The binder covers a patch of pyridoxamine 5'-phosphate oxidase from Nitrososphaeria where the end of a helix runs into a long loop. Leucines and a proline lie exposed there, beside strand and loop residues bearing aromatic rings, with a few charged groups among them.

Target sequence: MLDEKILSILSRKNFASIATIMPNGYPHVTHVWIDYDQEHNILINTAIGRLKERNTRTNKQVAISIVDSKNPYETVSIMGVIIGKITKGAQDHFDKLAKKYLNLDKYPIINSNEQRVILKIKPEKIFYNLIPLEAKESV

Starting nanobody (VHH): QLQLVESGGGLVQAGGSMRLSCAASRNIINYLMGWHRQAPGKQRELVAKIIHDYAEYADSVKGRFTISRDNTKNTVYLQMNSLKVEDTAVYYCAARHIFLPAEYWGQGTQVTVSS

Nothing here is measured: structures and outcomes alike are predictions. Numbering is sequential along each chain and follows no antibody scheme. Each variant is made from, and compared with, the best design so far, called the parent. Replacements are always in the binder.

The first variant is Ile98Asp/Phe99Tyr, in CDR3. Ile98 rests against target Leu102 and makes a backbone hydrogen bond to target Trp33, which Phe99 also contacts. With this pair, the modelled complex seems more loosely bound. No reliable binding geometry emerges. A carboxylate beside a leucine is a plausible cost, though the tyrosine may contribute too.

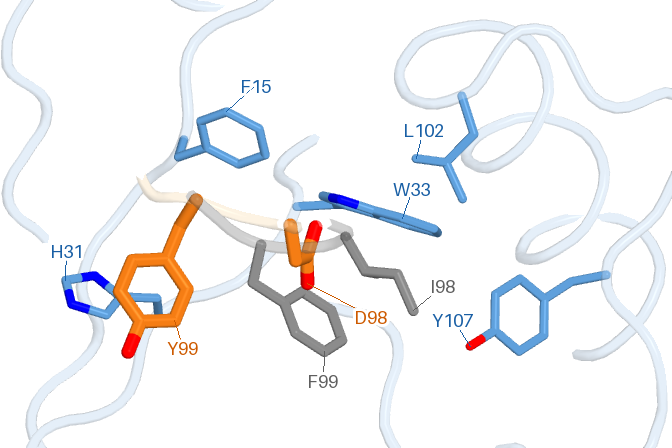
Ile98Asp/Phe99Tyr is overlaid on the parent's pose near target Trp33 and Leu102, with old side chains gray, new ones orange and target residues blue. Throughout, dashed lines are the polar contacts of just the one model drawn; the text goes by what most predictions agree on, which may be fewer bonds.

Next is Ile51Leu/Pro101Tyr. In CDR2, Ile51 lies against target Leu104, Tyr107 and Pro108, while Pro101 in CDR3 meets target Phe15. The calculations indicate that the pair favors complex formation, and it becomes the parent. Both new residues keep the same partners, so the contacts alone don't explain the gain. Leucine may fit the loop better, or tyrosine may offer Phe15 a broader face.

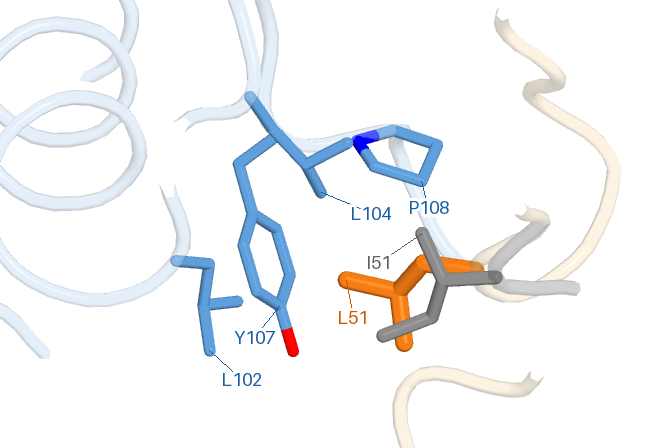
Ile51Leu is shown among target Leu104, Tyr107 and Pro108.

Asp53Ile/Tyr54Pro changes neighbors in CDR2. Asp53 only grazes target Pro108, whereas Tyr54 lies across target Leu104, Lys106 and Pro108. Where these replacements are made, predicted affinity drops sharply. The variant cannot be placed with confidence. Proline removes the aromatic ring and restricts the backbone, either of which could unsettle CDR2.

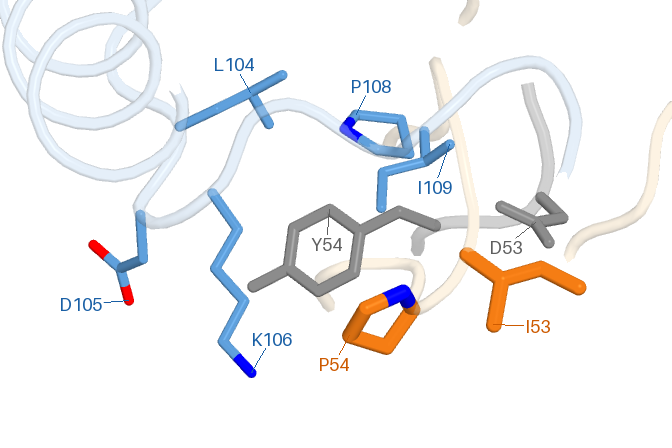
Asp53Ile/Tyr54Pro is laid onto the parent's pose beside target Leu104, Lys106 and Pro108.

Leu51Val alters only the side chain nestled against target Leu104, Tyr107 and Pro108. The computed result is much weaker binding, with no dependable pose. Valine is still hydrophobic, but it is shorter and branches nearer the backbone, so it probably cannot fill the space that leucine reaches.

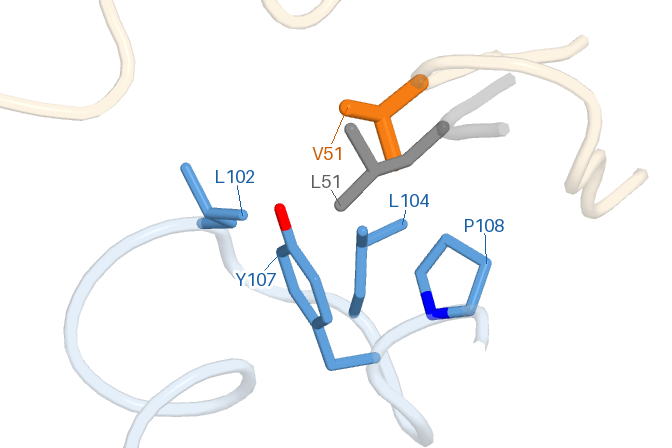
Leu51Val appears with target Leu102, Leu104, Tyr107 and Pro108.

Leu51Lys/Asp53Lys replaces that same leucine and the aspartate at the edge of target Pro108. One would expect this variant to bind far more weakly than the parent. Its placement is uncertain, but a lysine at 51 would likely have to shed water from its charge to sit in a largely nonpolar site.

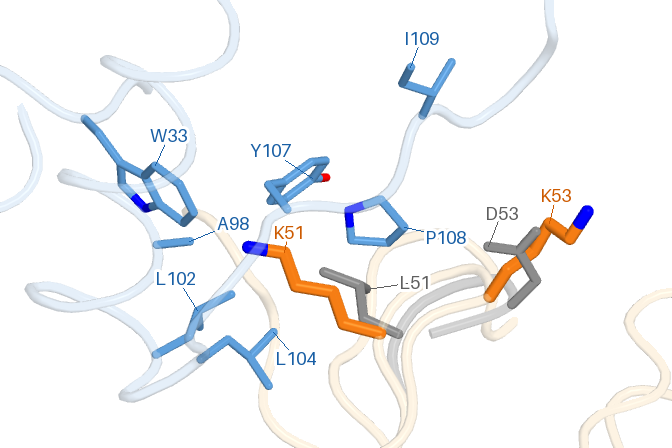
Leu51Lys/Asp53Lys is superimposed on the parent's pose near target Leu104, Tyr107 and Pro108.

Leu51Ile/Ile98Glu restores the starting residue against the target's 104 to 108 stretch and replaces the isoleucine on target Leu102. Relative to the parent, the pair greatly weakens the predicted association. No trustworthy pose results. The starting design has a defined pose with Ile51, so suspicion falls mainly on an acid at 98, although the two effects are not separated.

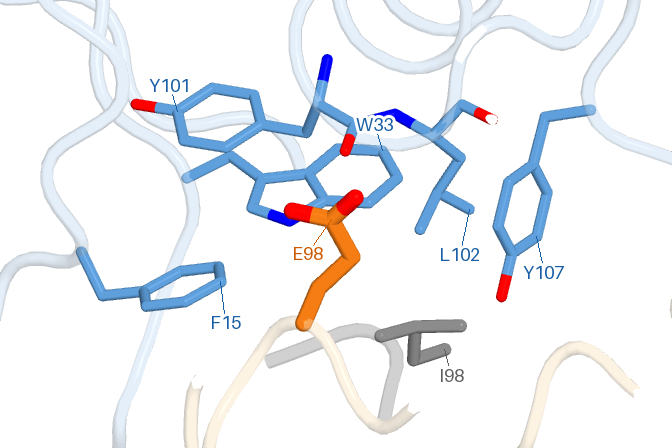
Ile98Glu is set onto the parent's pose near target Trp33 and Leu102.

In Leu32Asn/Lys49His, both original residues touch target Leu104. Leu32, in CDR1, also contacts target Leu102, and Lys49, in CDR2, hydrogen bonds to the backbone of target Asn103. With these replacements, the modelled complex seems far more loosely bound. Its geometry is unresolved. Asparagine plausibly covers the leucines poorly, and histidine may be too short for the hydrogen bond.

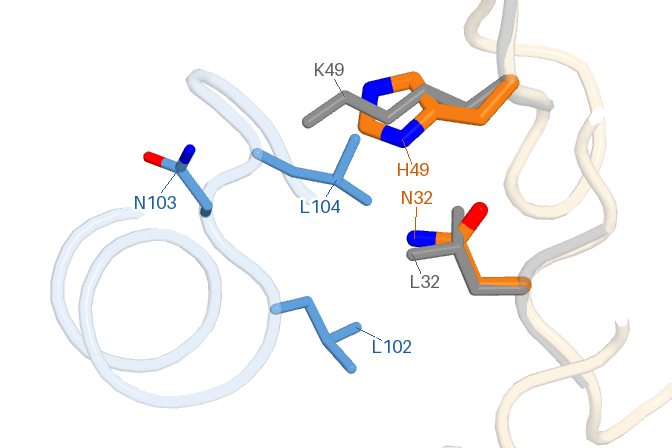
Leu32Asn/Lys49His is overlaid on the parent's pose by target Leu102, Asn103 and Leu104.

Glu56Asp/Phe99Tyr spans CDR2 and CDR3. Glu56 touches target Leu104 and hydrogen bonds to the backbone of target Asp105, despite their like charges. Phe99 in this parent contacts target His31 and Trp33. The calculations indicate that the pair disfavors complex formation. Asp56 merely brushes target Asn103, and Tyr99 keeps only Trp33. Elsewhere, binder Lys49 gains a hydrogen bond to the backbone of target Leu102, while binder Leu32 loses target Leu104. Aspartate seems to lack the reach of glutamate, and the added hydroxyl at 99 may also be unwelcome.

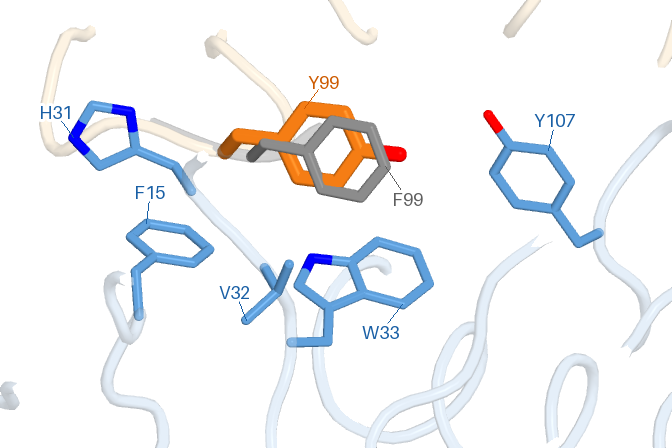
Phe99Tyr is shown with target His31, Val32 and Trp33.

Asp53Pro/Tyr54Trp returns to the aspartate skimming target Pro108 and the tyrosine on target Leu104, Lys106 and Pro108. Where this pair is introduced, predicted affinity falls steeply. No convincing pose is found. Proline could distort CDR2, or tryptophan could be too bulky for the tyrosine's place.

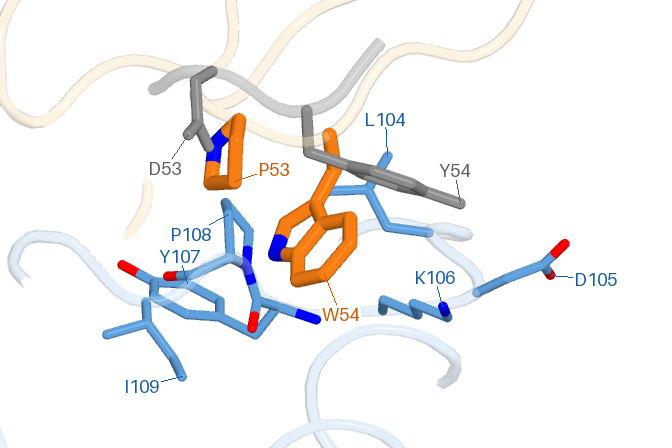
Asp53Pro/Tyr54Trp is laid onto the parent's pose near target Leu104, Lys106 and Pro108.

Arg96Glu/Ile98Leu lies within CDR3. Arg96 hydrogen bonds to the backbone of target Tyr101 and sits near the like charge of target Lys13, while Ile98 contacts target Leu102 and Trp33. The computed result is tighter binding, and this variant becomes the parent. Glu96 gives up the backbone bond and forms a salt bridge with Lys13, and Leu98 preserves the contacts of isoleucine. Turning repulsion into attraction is the likeliest explanation, though leucine may help as well.

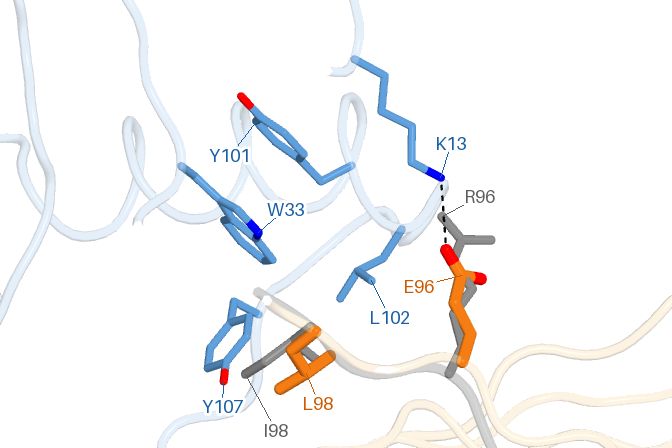
Arg96Glu/Ile98Leu appears with target Lys13, Trp33, Tyr101 and Leu102.

Lys49Phe/Leu100Ser replaces the lysine that engages target Asn103 and Leu104, plus a CDR3 leucine that rests on target His31 in the starting design. One would expect this variant to bind much more weakly than the parent. Its contacts cannot be read reliably. Phenylalanine has no side-chain donor for the Asn103 backbone and serine offers little nonpolar surface, so either could be responsible.

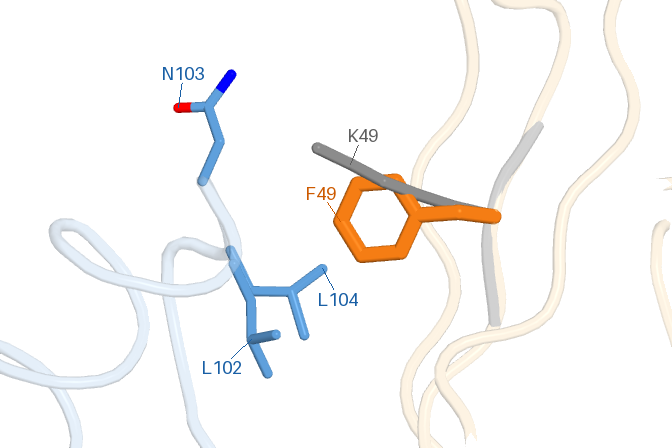
Lys49Phe is superimposed on the parent's pose beside target Leu102, Asn103 and Leu104.

Tyr54Lys/Glu56Tyr exchanges residues that between them cover target Leu104, Asp105, Lys106 and Pro108. Relative to the parent, the pair severely weakens the predicted association. The pose is too uncertain to interpret. Lysine at 54 loses the ring and might repel target Lys106, while tyrosine at 56 may not reproduce the bond to the target backbone.

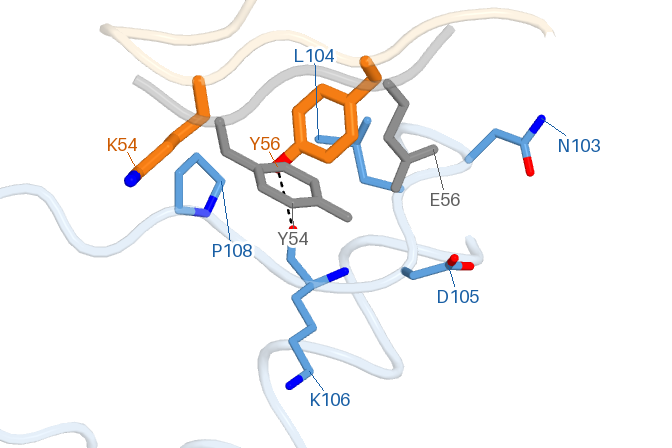
Tyr54Lys/Glu56Tyr is shown along target Leu104, Asp105, Lys106 and Pro108.

Phe99Leu is a single replacement of the ring lying against target Trp33. With it, the modelled complex seems more tightly bound, and it is carried forward. Leu99 contacts target His31 and Val32 instead. The smaller, branched side chain probably settles against this strand more comfortably than a flat ring does.

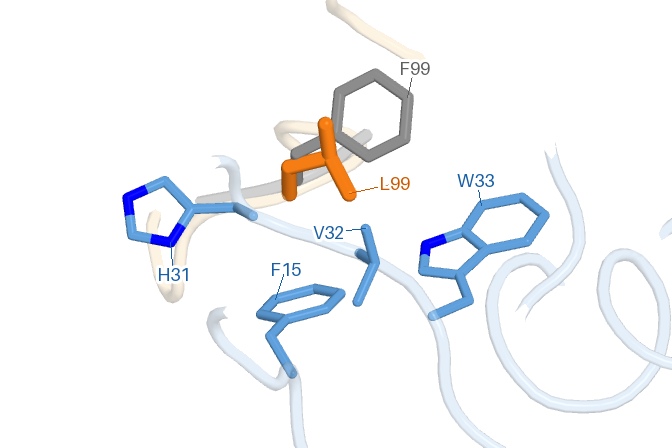
Phe99Leu appears beside target His31, Val32 and Trp33.

Leu99Ser/Tyr101Leu changes that leucine on target His31 and Val32, together with binder Tyr101. In this parent, the tyrosine contacts target Asn14, Phe15 and Ser69 and hydrogen bonds to the backbones of target Phe15 and Val67. The calculations indicate that the pair strongly disfavors complex formation. Ser99 hardly reaches Phe15 and His31, and Leu101 retains Phe15 and Ser69 without the hydrogen bonds. These losses presumably outweigh a new bond from binder Lys49 to the backbone of target Leu102.

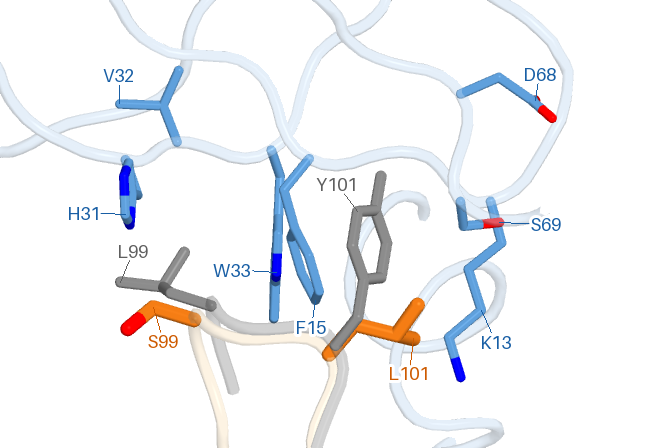
Leu99Ser/Tyr101Leu is shown with target Phe15, His31, Val32 and Ser69.

Asp53Phe/Leu100Val alters two glancing contacts, Asp53 with target Pro108 and Leu100, by now, with target Phe15 and His31. Where these replacements are made, predicted affinity declines. Phe53 lies against target Pro108 and Ile109, and Val100 stays as peripheral as leucine. The contacts don't explain the loss, and they show that added packing need not improve a design.

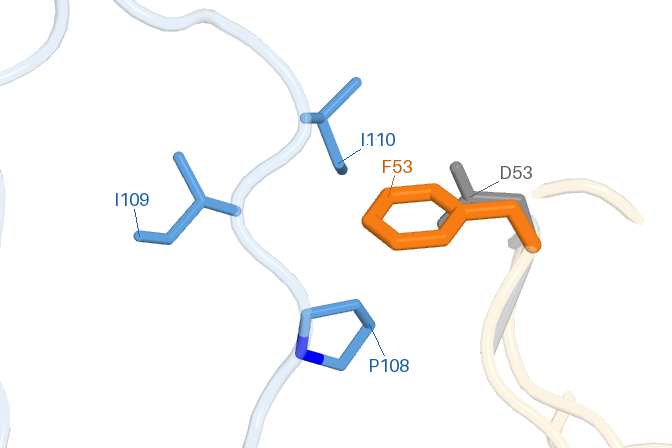
Asp53Phe appears next to target Pro108, Ile109 and Ile110.

The best design overall carries Ile51Leu/Arg96Glu/Ile98Leu/Phe99Leu/Pro101Tyr. It is predicted to bind far better than the start, with moderate confidence in the modelled interface.

Final sequence: QLQLVESGGGLVQAGGSMRLSCAASRNIINYLMGWHRQAPGKQRELVAKILHDYAEYADSVKGRFTISRDNTKNTVYLQMNSLKVEDTAVYYCAAEHLLLYAEYWGQGTQVTVSS

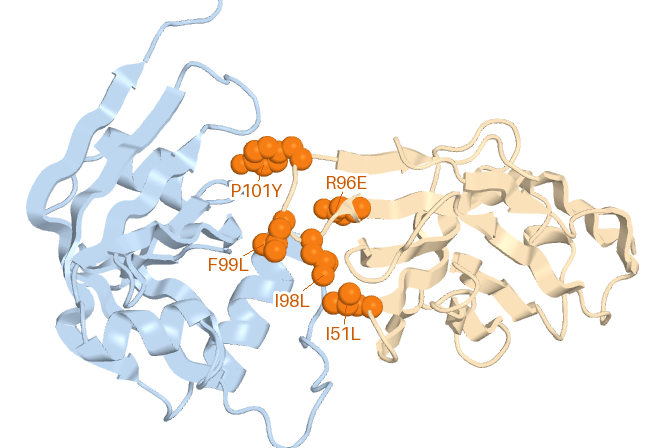
The whole final complex has the target in pale blue and the binder in pale orange, with side chains that differ from the start as orange spheres.

Against this target, the predictions favor closely fitted nonpolar cover for Leu102, Leu104 and Pro108. The binder supplies it with leucines at 32, 51 and 98, tyrosine at 54, and histidine at 52, which contacts target Pro108 and Ile110 but is untested. Single replacements give the firmest preferences: leucine over valine at 51, and leucine over phenylalanine at 99.

Around that core, the favored design uses long polar side chains, Lys49 and Glu56, to reach the target backbone. It also has an acid at 96 facing target Lys13, and a tyrosine at 101 that both packs and hydrogen bonds around target Phe15. On the less certain evidence of paired replacements, the predictions argue against charges at 51, 54 or 98, proline at 53 or 54, small polar residues at 32, 99 or 100, and replacements that shorten or remove the hydrogen-bonding reach of 49 and 56.